Student: How can a small helical binder grip a surface where greasy side chains lie among polar and positively charged ones? That is the problem posed by this GlcG/HbpS family heme-binding protein from Nitrobacter vulgaris.

Target: MLSLLKARKIVDQATRRARELGVNISVAVCDNTGRLVALNQMDRSRGWEADRCSIGKAVAAAVSGLPSDRLMERLQRHGLRPISYVVPPRGQRGGLPVFQRGVVQGGCGVSGSATEAQDEECARAGIAAIEETIIESAPGGARSDIFIENRDVK

Starting minibinder: MDKEDIRITIERLKEILKNKDIPKVLNIEYFPEPFGILVYETLKGDPTEESVKRMISFFEDML

Tutor: It has to bury the greasy groups without leaving polar ones unpartnered. The structures and outcomes we discuss are all computed, not measured. Each trial mutates the binder and is compared with the incumbent, the best design so far.

Student: The binder's Pro34 rests on target Val63, and its Phe58 lies against target Leu71, Arg74, Leu75, His78 and Leu80. What does Pro34→Leu/Phe58→Tyr do?

Tutor: It is predicted to bind far worse, with no reliable placement on the target. Tyrosine's hydroxyl may be costly to bury among leucines, though losing the proline could also be responsible.

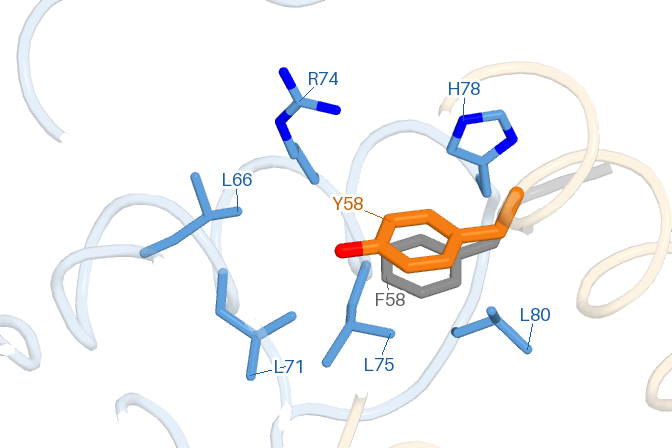
Phe58→Tyr overlaid on the incumbent's pose near Leu71, Leu75 and His78, with the old side chain gray, the new one orange and target residues blue. The close-ups each come from a single predicted structure, whose polar contacts are dashed; the description keeps to bonds found in a majority of the models.

Student: Met55, on the same binder helix as Phe58, touches target Leu80. What about Met55→Lys/Phe58→Leu?

Tutor: That is expected to hurt badly, and no convincing pose emerges. Leucine may underfill the ring's space, and lysine brings charge to a greasy contact; either could explain it.

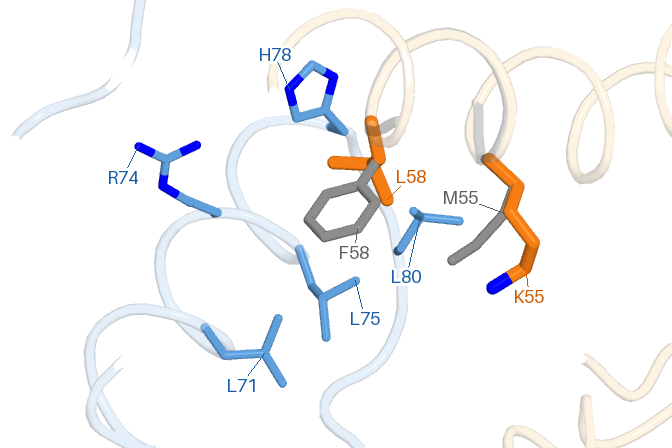
Met55→Lys/Phe58→Leu overlaid near target Leu71, Leu75 and Leu80.

Student: The binder's Asp61 forms a salt bridge with target Arg77 and a hydrogen bond with His78. And Asp61→Lys?

Tutor: Predicted binding is much weaker, and the pose becomes uncertain. Reversing the charge probably turns attraction to the target's arginines into repulsion.

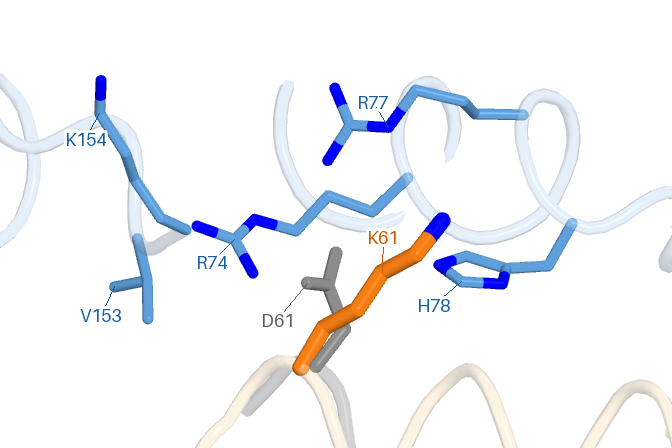
Asp61→Lys overlaid near target Arg74, Arg77 and His78.

Student: What of Phe58→Pro alone, in that cluster around target Leu75?

Tutor: It is predicted to impair binding severely, leaving no dependable pose. Proline removes the broad ring and lacks the backbone NH a helix needs, so packing and fold may both suffer.

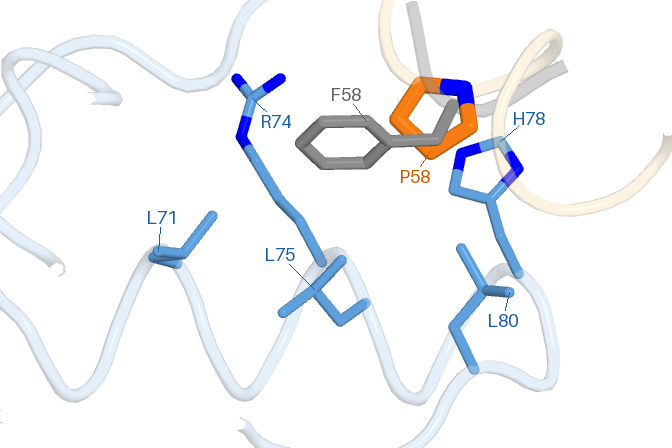
Phe58→Pro overlaid among target Leu71, Arg74, Leu75, His78 and Leu80.

Student: Ile37, on the binder's other contacting helix, leans on target Thr33. How does Ile37→Val fare?

Tutor: This is expected to be a stronger binder, and it becomes the incumbent. Val37 meets target Val63 instead, while the binder's Glu41 and Lys44 reach target Ser84. The shorter side chain may let the helix settle more comfortably.

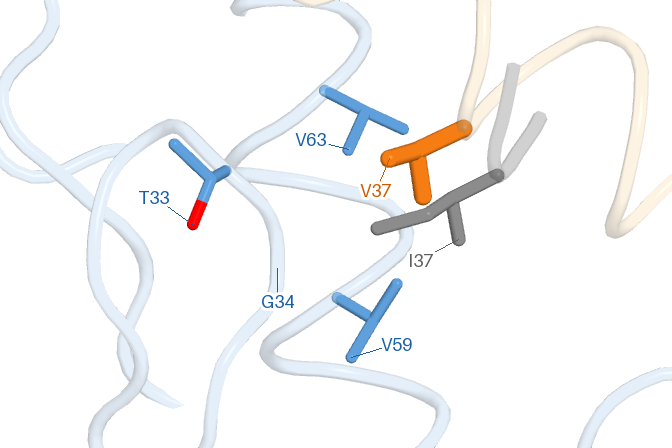
Ile37→Val beside target Thr33, Val59 and Val63.

Student: The binder's Leu38 sits against target Val63 and Leu71, and its loop residue Gly45 grazes target Ile83. What about Leu38→Phe/Gly45→Tyr?

Tutor: The pair is predicted to bind far more weakly. Phe38 keeps Val63 but trades Leu71 for Leu75, and Tyr45 still only skims Ile83. The ring may be too bulky, or the loop may need glycine's flexibility.

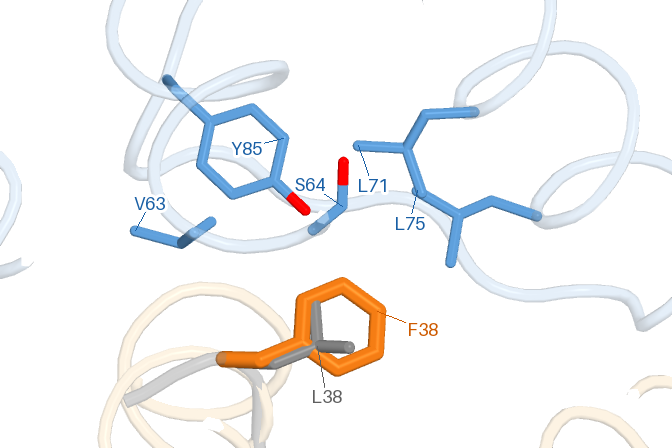
Leu38→Phe near target Val63, Leu71 and Leu75, with the old binder overlaid on the new pose.

Student: And Glu33→Asp/Leu38→Gln/Leu43→Met? Besides Leu38's contacts, the binder's Glu33 brushes target Thr33, and its Leu43 brushes target Leu80.

Tutor: Those are expected to hurt greatly, and the binder finds no clear placement. I suspect the polar glutamine between target Val63 and Leu71, although it isn't tested alone.

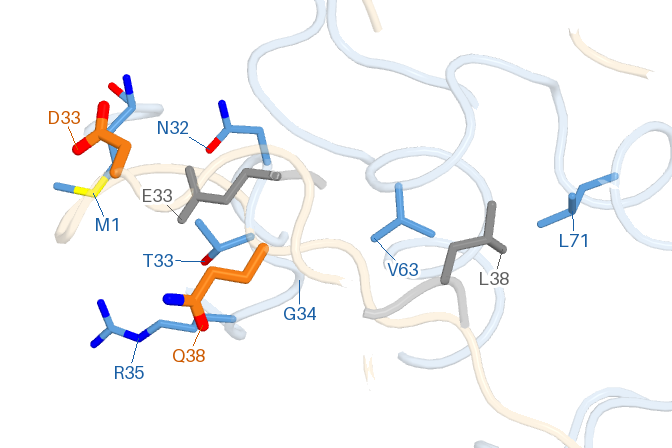
Glu33→Asp/Leu38→Gln overlaid near target Thr33, Val63 and Leu71.

Student: The binder's Glu41 hydrogen-bonds to target Ser84 and touches Tyr85, while its Thr42 contacts target Leu80. What happens with Glu41→Lys/Thr42→Pro?

Tutor: A much weaker binder is expected, without a trustworthy pose. Proline probably disrupts the helix, which makes the lysine hard to judge.

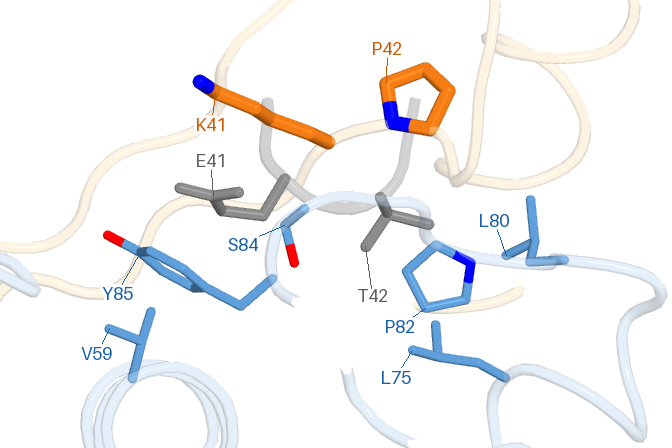
Glu41→Lys/Thr42→Pro overlaid near target Leu80, Ser84 and Tyr85.

Student: Suppose Leu38→Tyr/Glu41→His replaces the residues facing target Val63 and Ser84?

Tutor: That is predicted to bind far worse, with no settled pose. Another ring at binder position 38 fits the idea of limited room, but the histidine may share the blame.

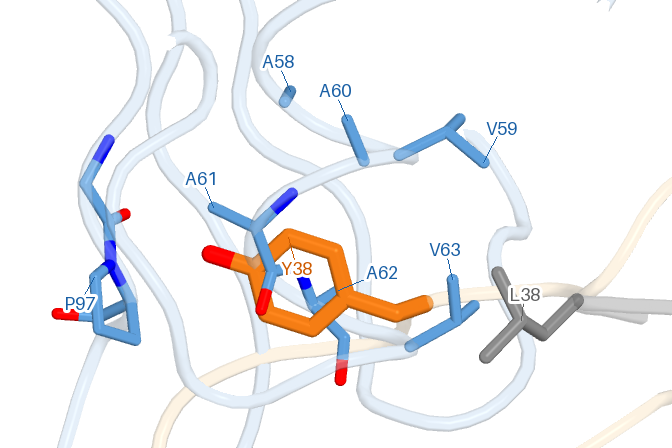
Leu38→Tyr overlaid near target Val59, Ala62 and Val63.

Student: The binder's Glu33 and Ser51 make only glancing contact with target Thr33 and Leu80, respectively. What about Glu33→Ile/Ser51→Asn?

Tutor: Together they are predicted to improve binding, and both carry forward. Ile33 rests on target Asn32 and Asn51 on target Leu80. The binder's Leu38 also gains target Ser64, though its Lys44 loses Ser84. Snugger packing at the edges is a plausible reason, with neither mutation isolated.

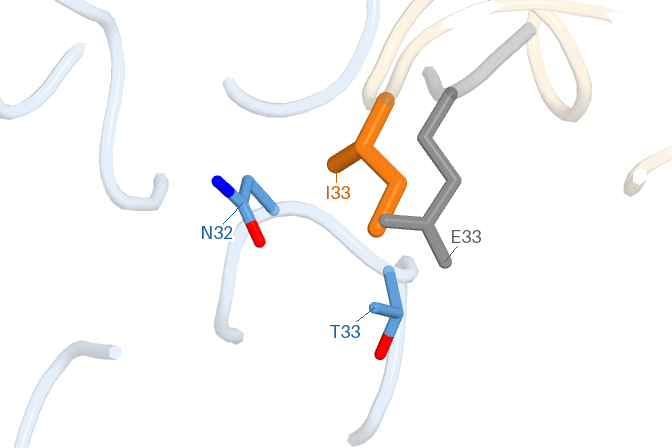
Glu33→Ile beside target Asn32 and Thr33.

Student: Thr42 still lies against target Leu80. How does Thr42→Met do?

Tutor: It is predicted to bind more weakly. Met42 reaches target Leu75, Leu80 and Ile83, but the binder's Glu41 loses Ile83 and its Asn51 loses Leu80. The long side chain may win contacts by displacing its neighbours.

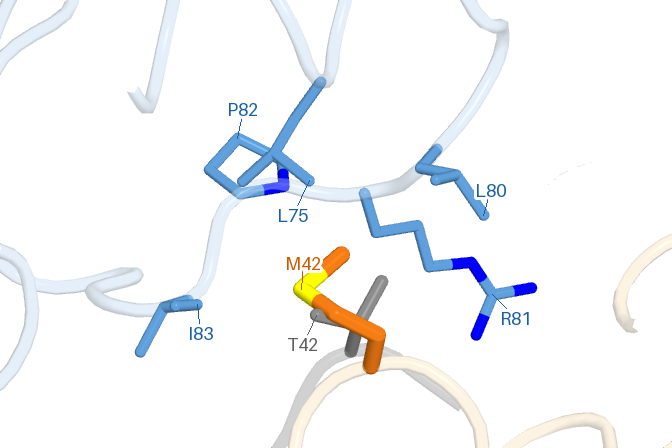
Thr42→Met among target Leu75, Leu80 and Ile83.

Student: The binder's Arg54 hydrogen-bonds to the backbone of target Gly79 and lies along Gly79 and Leu80. And Arg54→Glu?

Tutor: That is expected to hurt. Glu54 touches target His78 and Leu80, but the hydrogen bond is gone and the binder's Asp61 packs less against His78. Glutamate cannot donate to a backbone carbonyl, which probably outweighs any attraction to the target's positive charges.

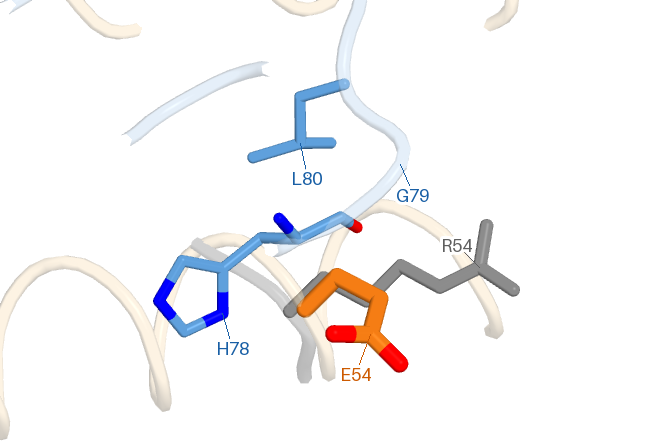
Arg54→Glu beside target His78, Gly79 and Leu80.

Student: What about Leu26→Lys/Glu41→Lys/Thr42→Val? Leu26 has no steady target contact, Glu41 now touches target Ile83, and Thr42 touches Leu80.

Tutor: This variant is predicted to bind more tightly and takes over as incumbent. Lys41 lies against target Val59 and Ile83, Val42 meets Leu75, Leu80 and Ile83, and Lys26 stays clear. The binder's Phe35 gains target Ser64, while its Asn51 slips off Leu80. Valine may supply greasy contact without methionine's length, though no single mutation can be credited. Lysine is evidently tolerated at 41, which points to the proline in the earlier pairing.

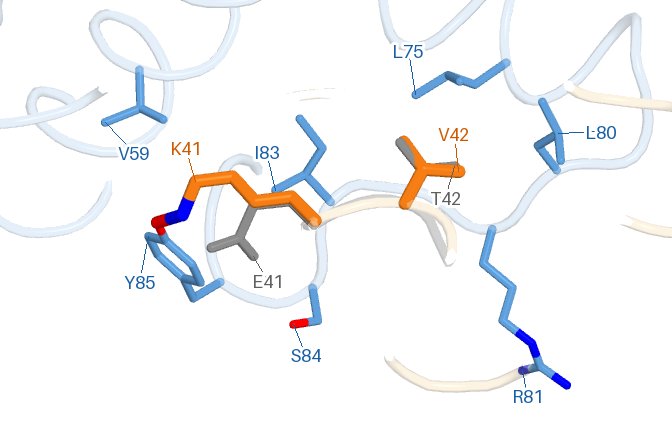
Glu41→Lys/Thr42→Val near target Val59, Leu75, Leu80 and Ile83.

Student: The binder's Ser57 hydrogen-bonds to target His78 in the starting design but now just grazes it. What does Ser57→Leu do?

Tutor: Predicted binding is about the same, so the incumbent stays. Leu57 also only skims His78, suggesting that little depends on this position.

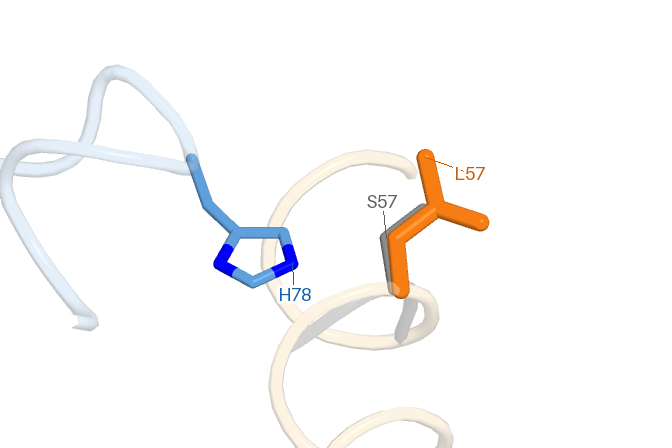
Ser57→Leu beside target His78.

Student: And Met1→Arg/Pro34→Leu/Asn51→Leu? Met1 makes a backbone-to-backbone hydrogen bond with target Gly102, Pro34 nestles against target Asn32, Val63 and Val104, and Asn51 brushes target Leu80.

Tutor: These are predicted to impair binding sharply. Arg1 loses the hydrogen bond, Leu34 keeps only Val63, and Leu51 makes little contact. The binder's Ile33, Phe35 and Val37 lose contacts too. Proline may set up the start of that helix, but it is never changed alone.

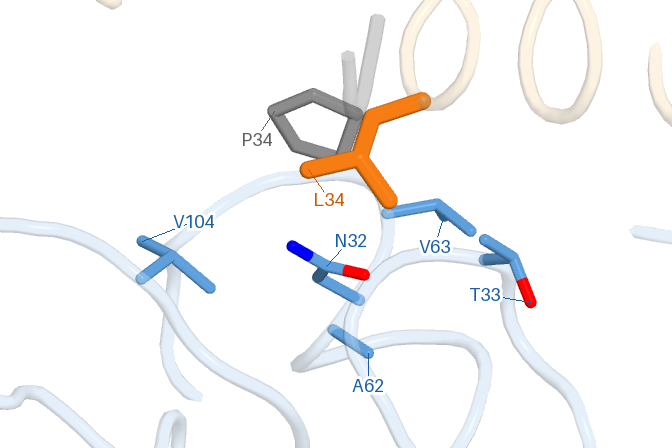
Pro34→Leu near target Asn32, Val63 and Val104.

Student: What about Met1→Phe by itself, at the bond to target Gly102?

Tutor: It is expected to be a far weaker binder. Phe1 only grazes target Ser64, Gly102 and Val104, and the hydrogen bond disappears. The binder's Pro34, Phe35 and Phe58 each lose some packing. Even a backbone bond can depend on the side chain, and methionine's fit probably holds this terminus in place.

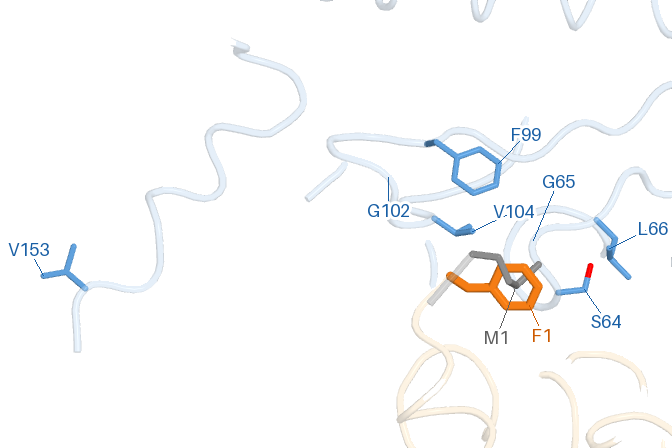
Met1→Phe near target Ser64, Gly102 and Val104.

Student: The binder's Phe35 touches target Ser64, Phe58 occupies its cluster, and Asp61 now pairs with target Arg74 as well as Arg77 and His78. What of Phe35→Ile/Phe58→Leu/Asp61→Leu?

Tutor: The trio is predicted to bind much worse. The pose shifts, Leu58 retains only target Leu75 and His78, and Ile35 and Leu61 hardly engage. Losing ring packing and salt bridges together probably loosens the helix.

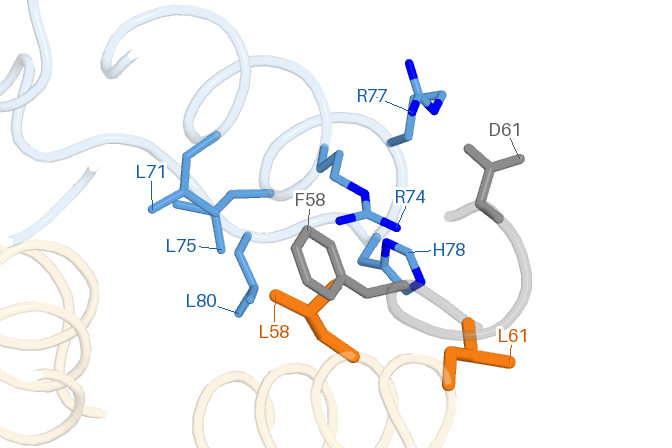
Phe58→Leu/Asp61→Leu near target Arg74, Leu75, Arg77 and His78.

Student: And Lys41→Ser/Arg54→Leu/Met62→Lys? Lys41 contacts target Val59 and Ile83, Arg54 bonds to target Gly79, and Met62 rests on target Leu66.

Tutor: They are expected to hurt a great deal. Ser41 scarcely reaches Ile83, Leu54 keeps Leu80 without the hydrogen bond, and Lys62 puts positive charge near target Arg74. Each could contribute.

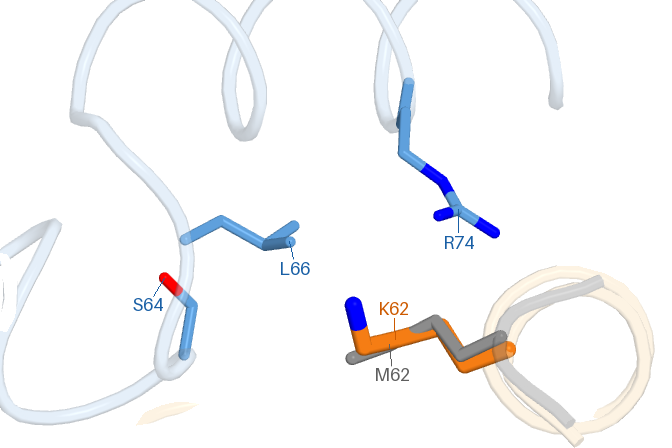
Met62→Lys near target Ser64, Leu66 and Arg74.

Student: Which design is best overall?

Tutor: The one carrying Leu26→Lys/Glu33→Ile/Ile37→Val/Glu41→Lys/Thr42→Val/Ser51→Asn. It is predicted to bind far better than the start, with a confidently modelled interface.

Final design: MDKEDIRITIERLKEILKNKDIPKVKNIEYFPIPFGVLVYKVLKGDPTEENVKRMISFFEDML

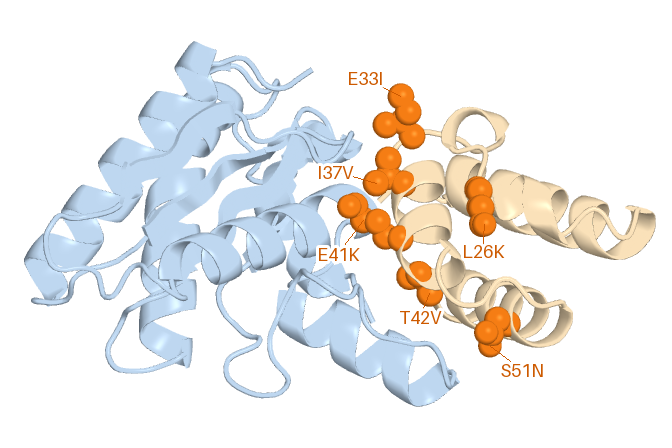
The final complex, with the target pale blue, the binder pale orange and side chains that differ from the start as orange spheres.

Student: So what does this target want from a binder?

Tutor: The predictions favor compact nonpolar side chains along one helix: Pro34, Val37 and Leu38 around target Val63, and Val42 against target Leu75, Leu80 and Ile83, with the long Lys41 reaching Val59. On the other helix they favor Phe58 among the target's leucines, flanked by a hydrogen-bond donor, Arg54, for the backbone of target Gly79 and an acid, Asp61, for target Arg74, Arg77 and His78. Met1 is worth keeping beside target Gly102, while binder position 57 looks more forgiving.

They disfavor proline within these helices, methionine's length at 42 and positive charge facing the target's arginines. Rings or polar groups at 38 also look unwelcome, though that evidence comes only from combined mutations.